# Mutating a minibinder against TsaE

The target was the tRNA threonylcarbamoyladenosine biosynthesis protein TsaE from the Parcubacteria group.

Target sequence: MRKVVTKSLEETHAVAKEFLVWLNTTHKETTPVLALYGDLGAGKTAFVQGLAKAIGIKERITSPTFVLMKNYAICCGFDSSWSELVHIDAYRFETADDLKALNWEKVIMPADKIVALEWPERVATALPMDTTIPLYFRFIDETTREIELPDSVASSL

Starting binder: NKEEEFDKKFKSKEAYEKFLDEELDDETRYELSEFMKEKGYTVKDLLNDDIKKKIAKEFWKEHLAQ

Here is the predicted structure of the unmutated complex.
Amino acid sequence: MRKVVTKSLEETHAVAKEFLVWLNTTHKETTPVLALYGDLGAGKTAFVQGLAKAIGIKERITSPTFVLMKNYAICCGFDSSWSELVHIDAYRFETADDLKALNWEKVIMPADKIVALEWPERVATALPMDTTIPLYFRFIDETTREIELPDSVASSL
Amino acid sequence: NKEEEFDKKFKSKEAYEKFLDEELDDETRYELSEFMKEKGYTVKDLLNDDIKKKIAKEFWKEHLAQ
């Protein structure tokens, strides 16, 4: 794992785009689960917005704290094996069994999703060992975040 | 009355869900989570449309209306 510092929302989105390129070359034909660790305001949702932007999703991305899970279709103009971005906020979850109520097995068994999961510590035992990628987010100041990601992810920052 | 105001303001499930997830700041969404704990609501209650509406209406009434 290596650390990247971002100084703006645009830089966080650039890191998300670079991560997506890496993901498409290393986890093609799987359903990767992006385990997004970090406190409120640490940049997790901004990173998901950056992923969505890079894969051509036009819809507004917000953390689904009340609705729990939101699906965004990936179509037209993005060349990958993935058909949906699935955004889950587990902040309210008490145990991994709460994911069963969202049909978690149907989400991760097909090899055609990218799952962005905020607050993964709430559901740790449900995370697939082989396809879960931990990402760590830390607030530094109003414009500055630290993102910890796999060593092999290229960064122009 | 505040319950009638909620029903007039939010005429669909999509309307109050959008409000609570997209239009509240992070601190207020955190307060919603604490409100649910205090009242004894669970994440499974958010999967029942009638209970979810009840939660949304109660929170709006106690924390957001006036």

All structures and binding effects here were computed, and none was measured in an experiment.

## E to I at position 17

The candidate with E to I at position 17 left predicted affinity about level and was not kept. In binder helix 2, the glutamate had rested against target loop residues F66 and V67, which isoleucine only grazed. The negative charge therefore seemed dispensable.

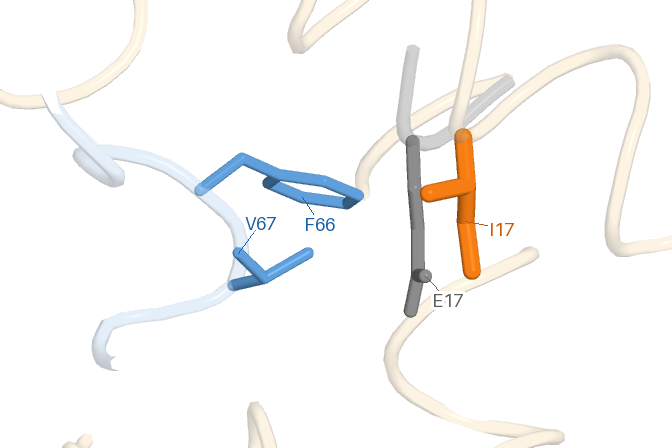
E to I at position 17, with the old side chain in gray, the new one in orange, and target F66 and V67 in blue. Throughout, dashed lines are the polar contacts of just the one model drawn; the text counts only contacts that most of the models share.

## K to D at position 52

For K to D at position 52, the predicted binding verdict was unfavorable. The helix 5 lysine had lain against target F66, whereas the aspartate candidate could not be placed reliably. Shortening the side chain or reversing its charge may have been responsible.

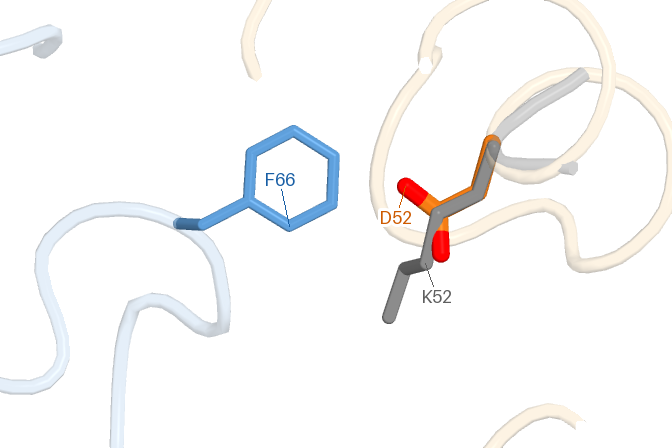
K to D at position 52, beside target F66.

## L to V at position 20 and M to Q at position 36

With L to V at position 20 and M to Q at position 36 in place, the binder outperformed the starting design in the prediction and became the working design. Valine in helix 2 preserved leucine's contact with target F66. In helix 3, methionine had leaned on target R92, while glutamine only brushed R92 and F66.

Elsewhere, binder R29 and Y30 gained contacts with target T65 and W119 respectively, and binder E34 hydrogen-bonded to target Y91, although binder D21 and E22 lost some contacts. Helix 3 may have settled more favorably, but neither mutation could be credited alone.

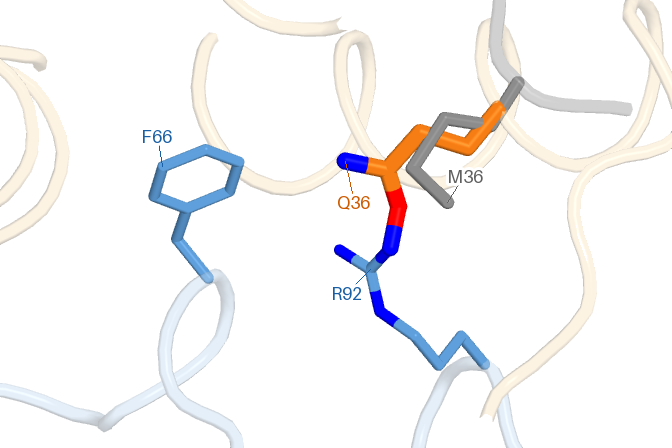
M to Q at position 36, with target F66 and R92.

## Y to Q at position 16

Y to Q at position 16, applied to the working design, yielded a looser predicted binder. The helix 2 tyrosine had touched target F66, while glutamine made no lasting target contact. An aromatic ring probably suited that nonpolar neighbor better than a polar amide did.

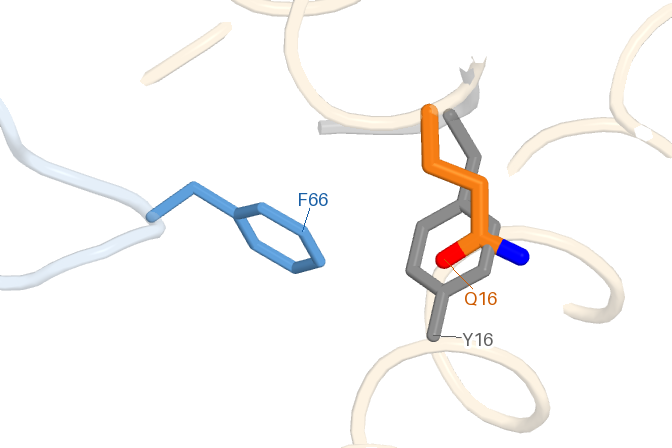
Y to Q at position 16, near target F66.

## F to A at position 19

The modeled complex suggested that F to A at position 19 loosened binding relative to the working design. Neither residue consistently touched the target. However, the backbones of binder D21 and E22 lost hydrogen bonds to target T62 and R60 respectively, even as D21 gained a salt bridge to target K70. The phenylalanine may have supported helix 2 from within the binder.

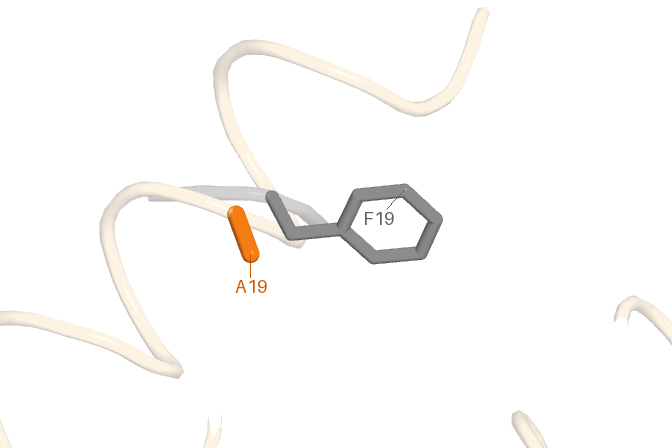
F to A at position 19, with no target residue close enough to draw.

## S to D at position 33

The candidate with S to D at position 33 showed a large loss of predicted affinity. The helix 3 serine had sat against target Y91, and with aspartate no dependable binding arrangement emerged. This spot plausibly had little room for a larger, charged group.

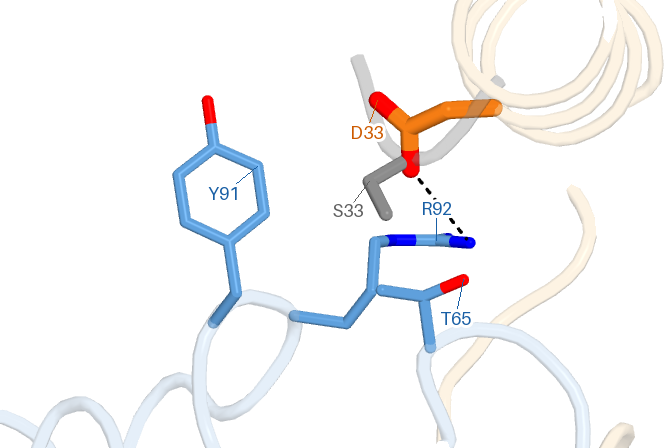
S to D at position 33, with target T65, Y91 and R92.

## V to Q at position 43

For V to Q at position 43, the computed verdict was strongly unfavorable. Valine in helix 4 had nestled against target R92, F93 and D98. The glutamine candidate's placement was uncertain, so a poor fit for its longer, polar side chain remained an inference.

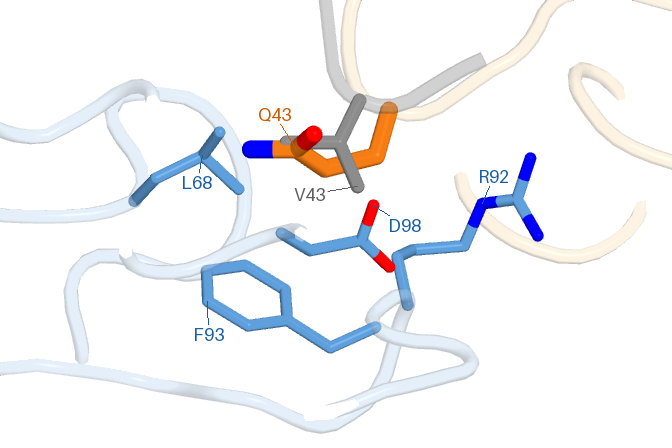
V to Q at position 43, with target L68, R92, F93 and D98.

## S to Y at position 33 and K to I at position 52

With S to Y at position 33 and K to I at position 52, the binder was predicted to fall far short of the working design. Serine had contacted target Y91 and lysine target F66, but the new complex was too uncertain to interpret. Either tyrosine's bulk or the loss of lysine could have contributed.

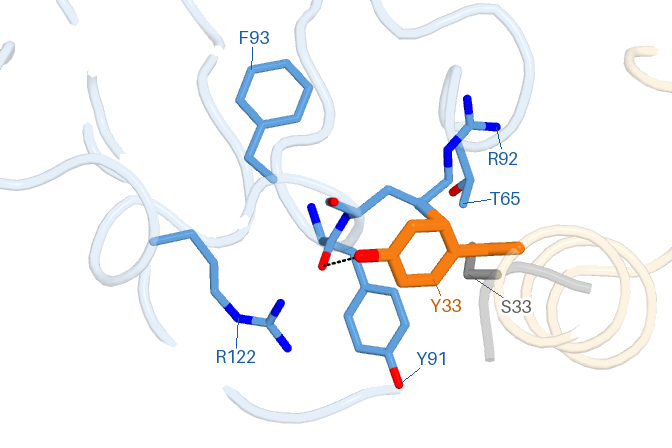
S to Y at position 33, with target T65, Y91, R92, F93 and R122.

## R to K at position 29

Mutating R to K at position 29 yielded a tighter predicted binder, which became the working design. Lysine in helix 3 kept arginine's contact with target T65 and added a hydrogen bond to the backbone of target S63. Binder D21 also gained hydrogen bonds to target T65 and the V67 backbone, and touched F66 again. Lysine's compact charged tip may have fitted this loop better than arginine's broad guanidinium group.

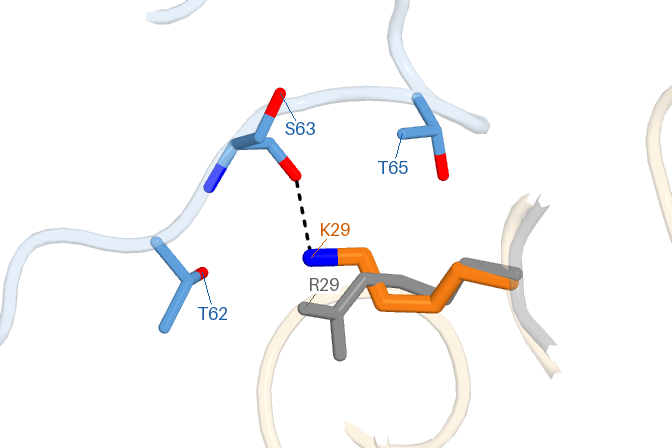
R to K at position 29, beside target T62, S63 and T65.

## S to K at position 33 and L to F at position 46

The modeled complex suggested that S to K at position 33, together with L to F at position 46, greatly loosened binding. Lysine kept serine's contact with target Y91, hydrogen-bonded to its backbone and reached R92, but came near the positive charge of target R122. In helix 4, phenylalanine added target F66 to leucine's contacts with L68 and R92. Repulsion or crowding may have outweighed these additions, though the mutations' effects could not be separated.

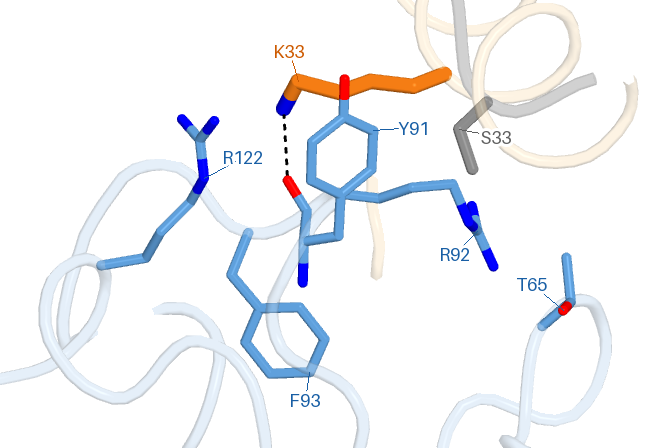
S to K at position 33, with target T65, Y91, R92, F93 and R122.

## S to V at position 33

The candidate with S to V at position 33 lost predicted affinity. Valine touched target R92 as well as Y91, and binder E22 gained a salt bridge to target R60, but binder D21 lost hydrogen bonds to target T62 and T65. Even modest, uncharged bulk here seemed to shift the interface.

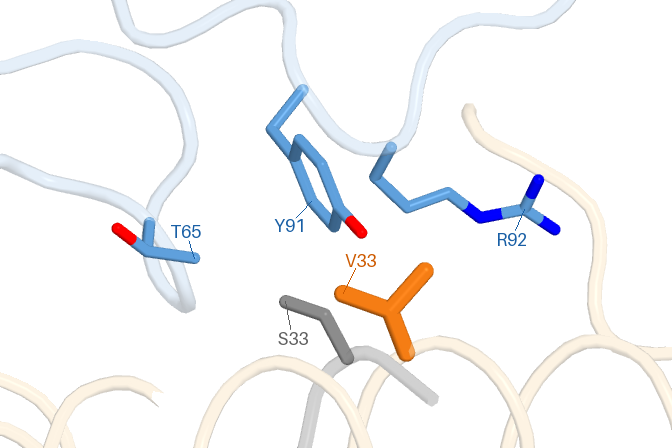
S to V at position 33, with target T65, Y91 and R92.

## E to R at position 17

For E to R at position 17, the predicted verdict was strongly unfavorable. Arginine gave up glutamate's contacts with target F66 and V67, and binder Y16 and D21 lost contacts with the same loop. Since isoleucine had been tolerated earlier, arginine's length or positive charge was a likelier cause than removal of the acid.

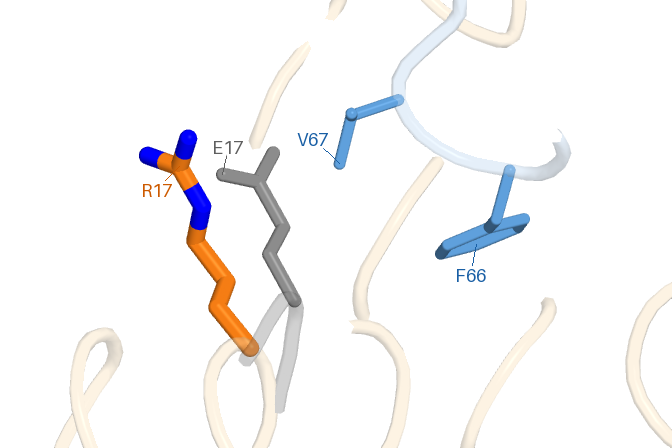
E to R at position 17, near target F66 and V67.

## K to L at position 52

With K to L at position 52 in place, the binder greatly underperformed the working design in the prediction. Leucine still touched target F66, but binder E17 lost its contact with that ring and binder D21 lost a hydrogen bond to target T65. These changes did not fully explain so large a drop. Together with the aspartate result, it suggested that lysine's charge or reach mattered.

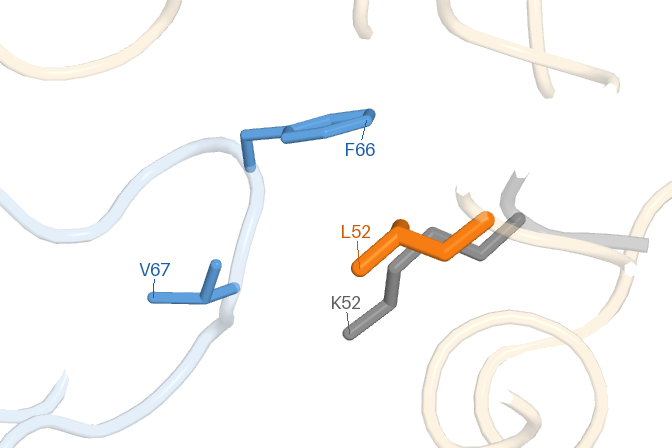
K to L at position 52, with target F66 and V67.

## D to I at position 21

Mutating D to I at position 21 yielded a far looser predicted binder. The helix 2 aspartate had hydrogen-bonded to the backbone of target T65, F66 and V67. Isoleucine retained only a contact with V67 and a hydrogen bond from its own backbone to target T62. A carboxylate can accept hydrogen bonds from backbone NH groups and a hydrocarbon cannot, which probably explained the loss.

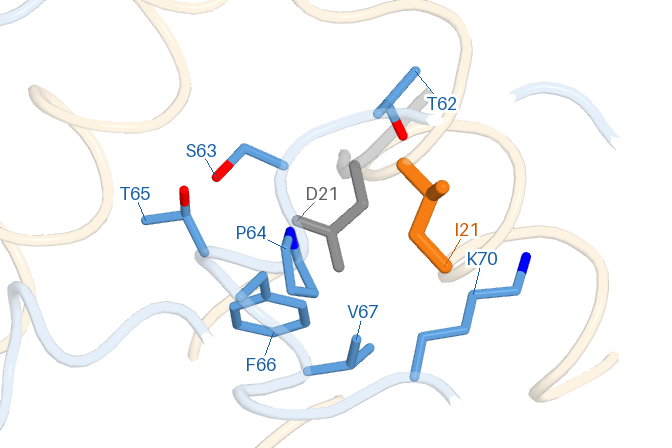
D to I at position 21, with target residues T62 through V67 and K70.

## V to F at position 20

The modeled complex suggested that V to F at position 20 tightened binding, and the mutation joined the working design. Both side chains contacted target F66, and binder E22 regained its contact with target T62. The larger aromatic ring may have covered F66 more fully than valine could.

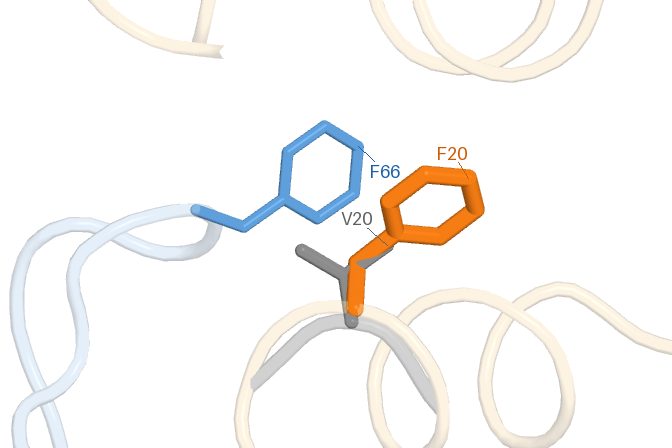
V to F at position 20, beside target F66.

## L to F at position 47

The candidate with L to F at position 47 roughly matched the working design in predicted affinity, so leucine stayed. From helix 4, both residues reached target L68 and the helical residues A101 and L102. Contacts gained elsewhere brought no clear benefit, and leucine apparently already suited this hydrophobic patch.

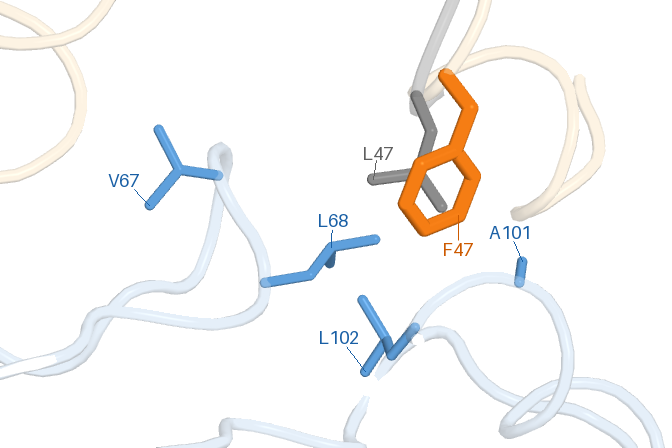
L to F at position 47, with target V67, L68, A101 and L102.

## The final design and what TsaE wants from a binder

The best design carried L to F at position 20 (by way of valine), R to K at position 29 and M to Q at position 36. Its predicted binding was far better than the starting binder's, and its interface was modeled with confidence.

Final binder: NKEEEFDKKFKSKEAYEKFFDEELDDETKYELSEFQKEKGYTVKDLLNDDIKKKIAKEFWKEHLAQ

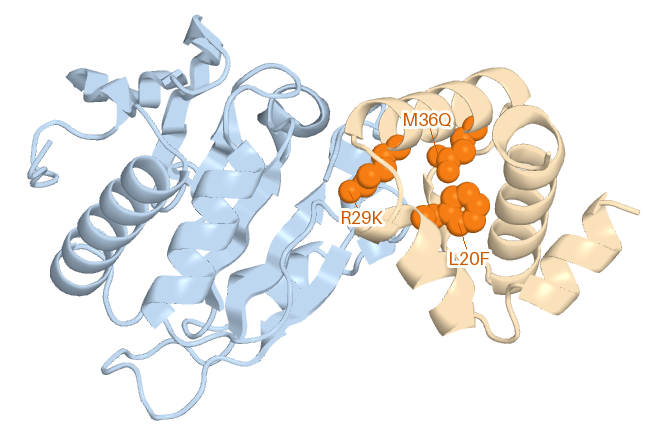
The final complex, with the target in pale blue, the binder in pale orange and side chains that differ from the start as orange spheres.

The predictions favored a binder that surrounded target F66 and hydrogen-bonded to the backbone of its loop. On the binder, this meant aromatic residues at 16 and 20 and lysine at 52 around the ring, with aspartate at 21 and lysine at 29 engaging the backbone. They also favored a small serine at 33 against target Y91, a compact valine at 43 against target F93 and D98, and phenylalanine at 19 as probable internal support. Leucine and phenylalanine served about equally at 47, while glutamine at 36 was never assessed alone.

The predictions argued against added bulk or charge at binder position 33, arginine at 17, alanine at 19, and glutamine at 16 or 43. They also disfavored trading the charged residues at 21 and 52 for hydrophobic ones, even beside a residue as nonpolar as target F66.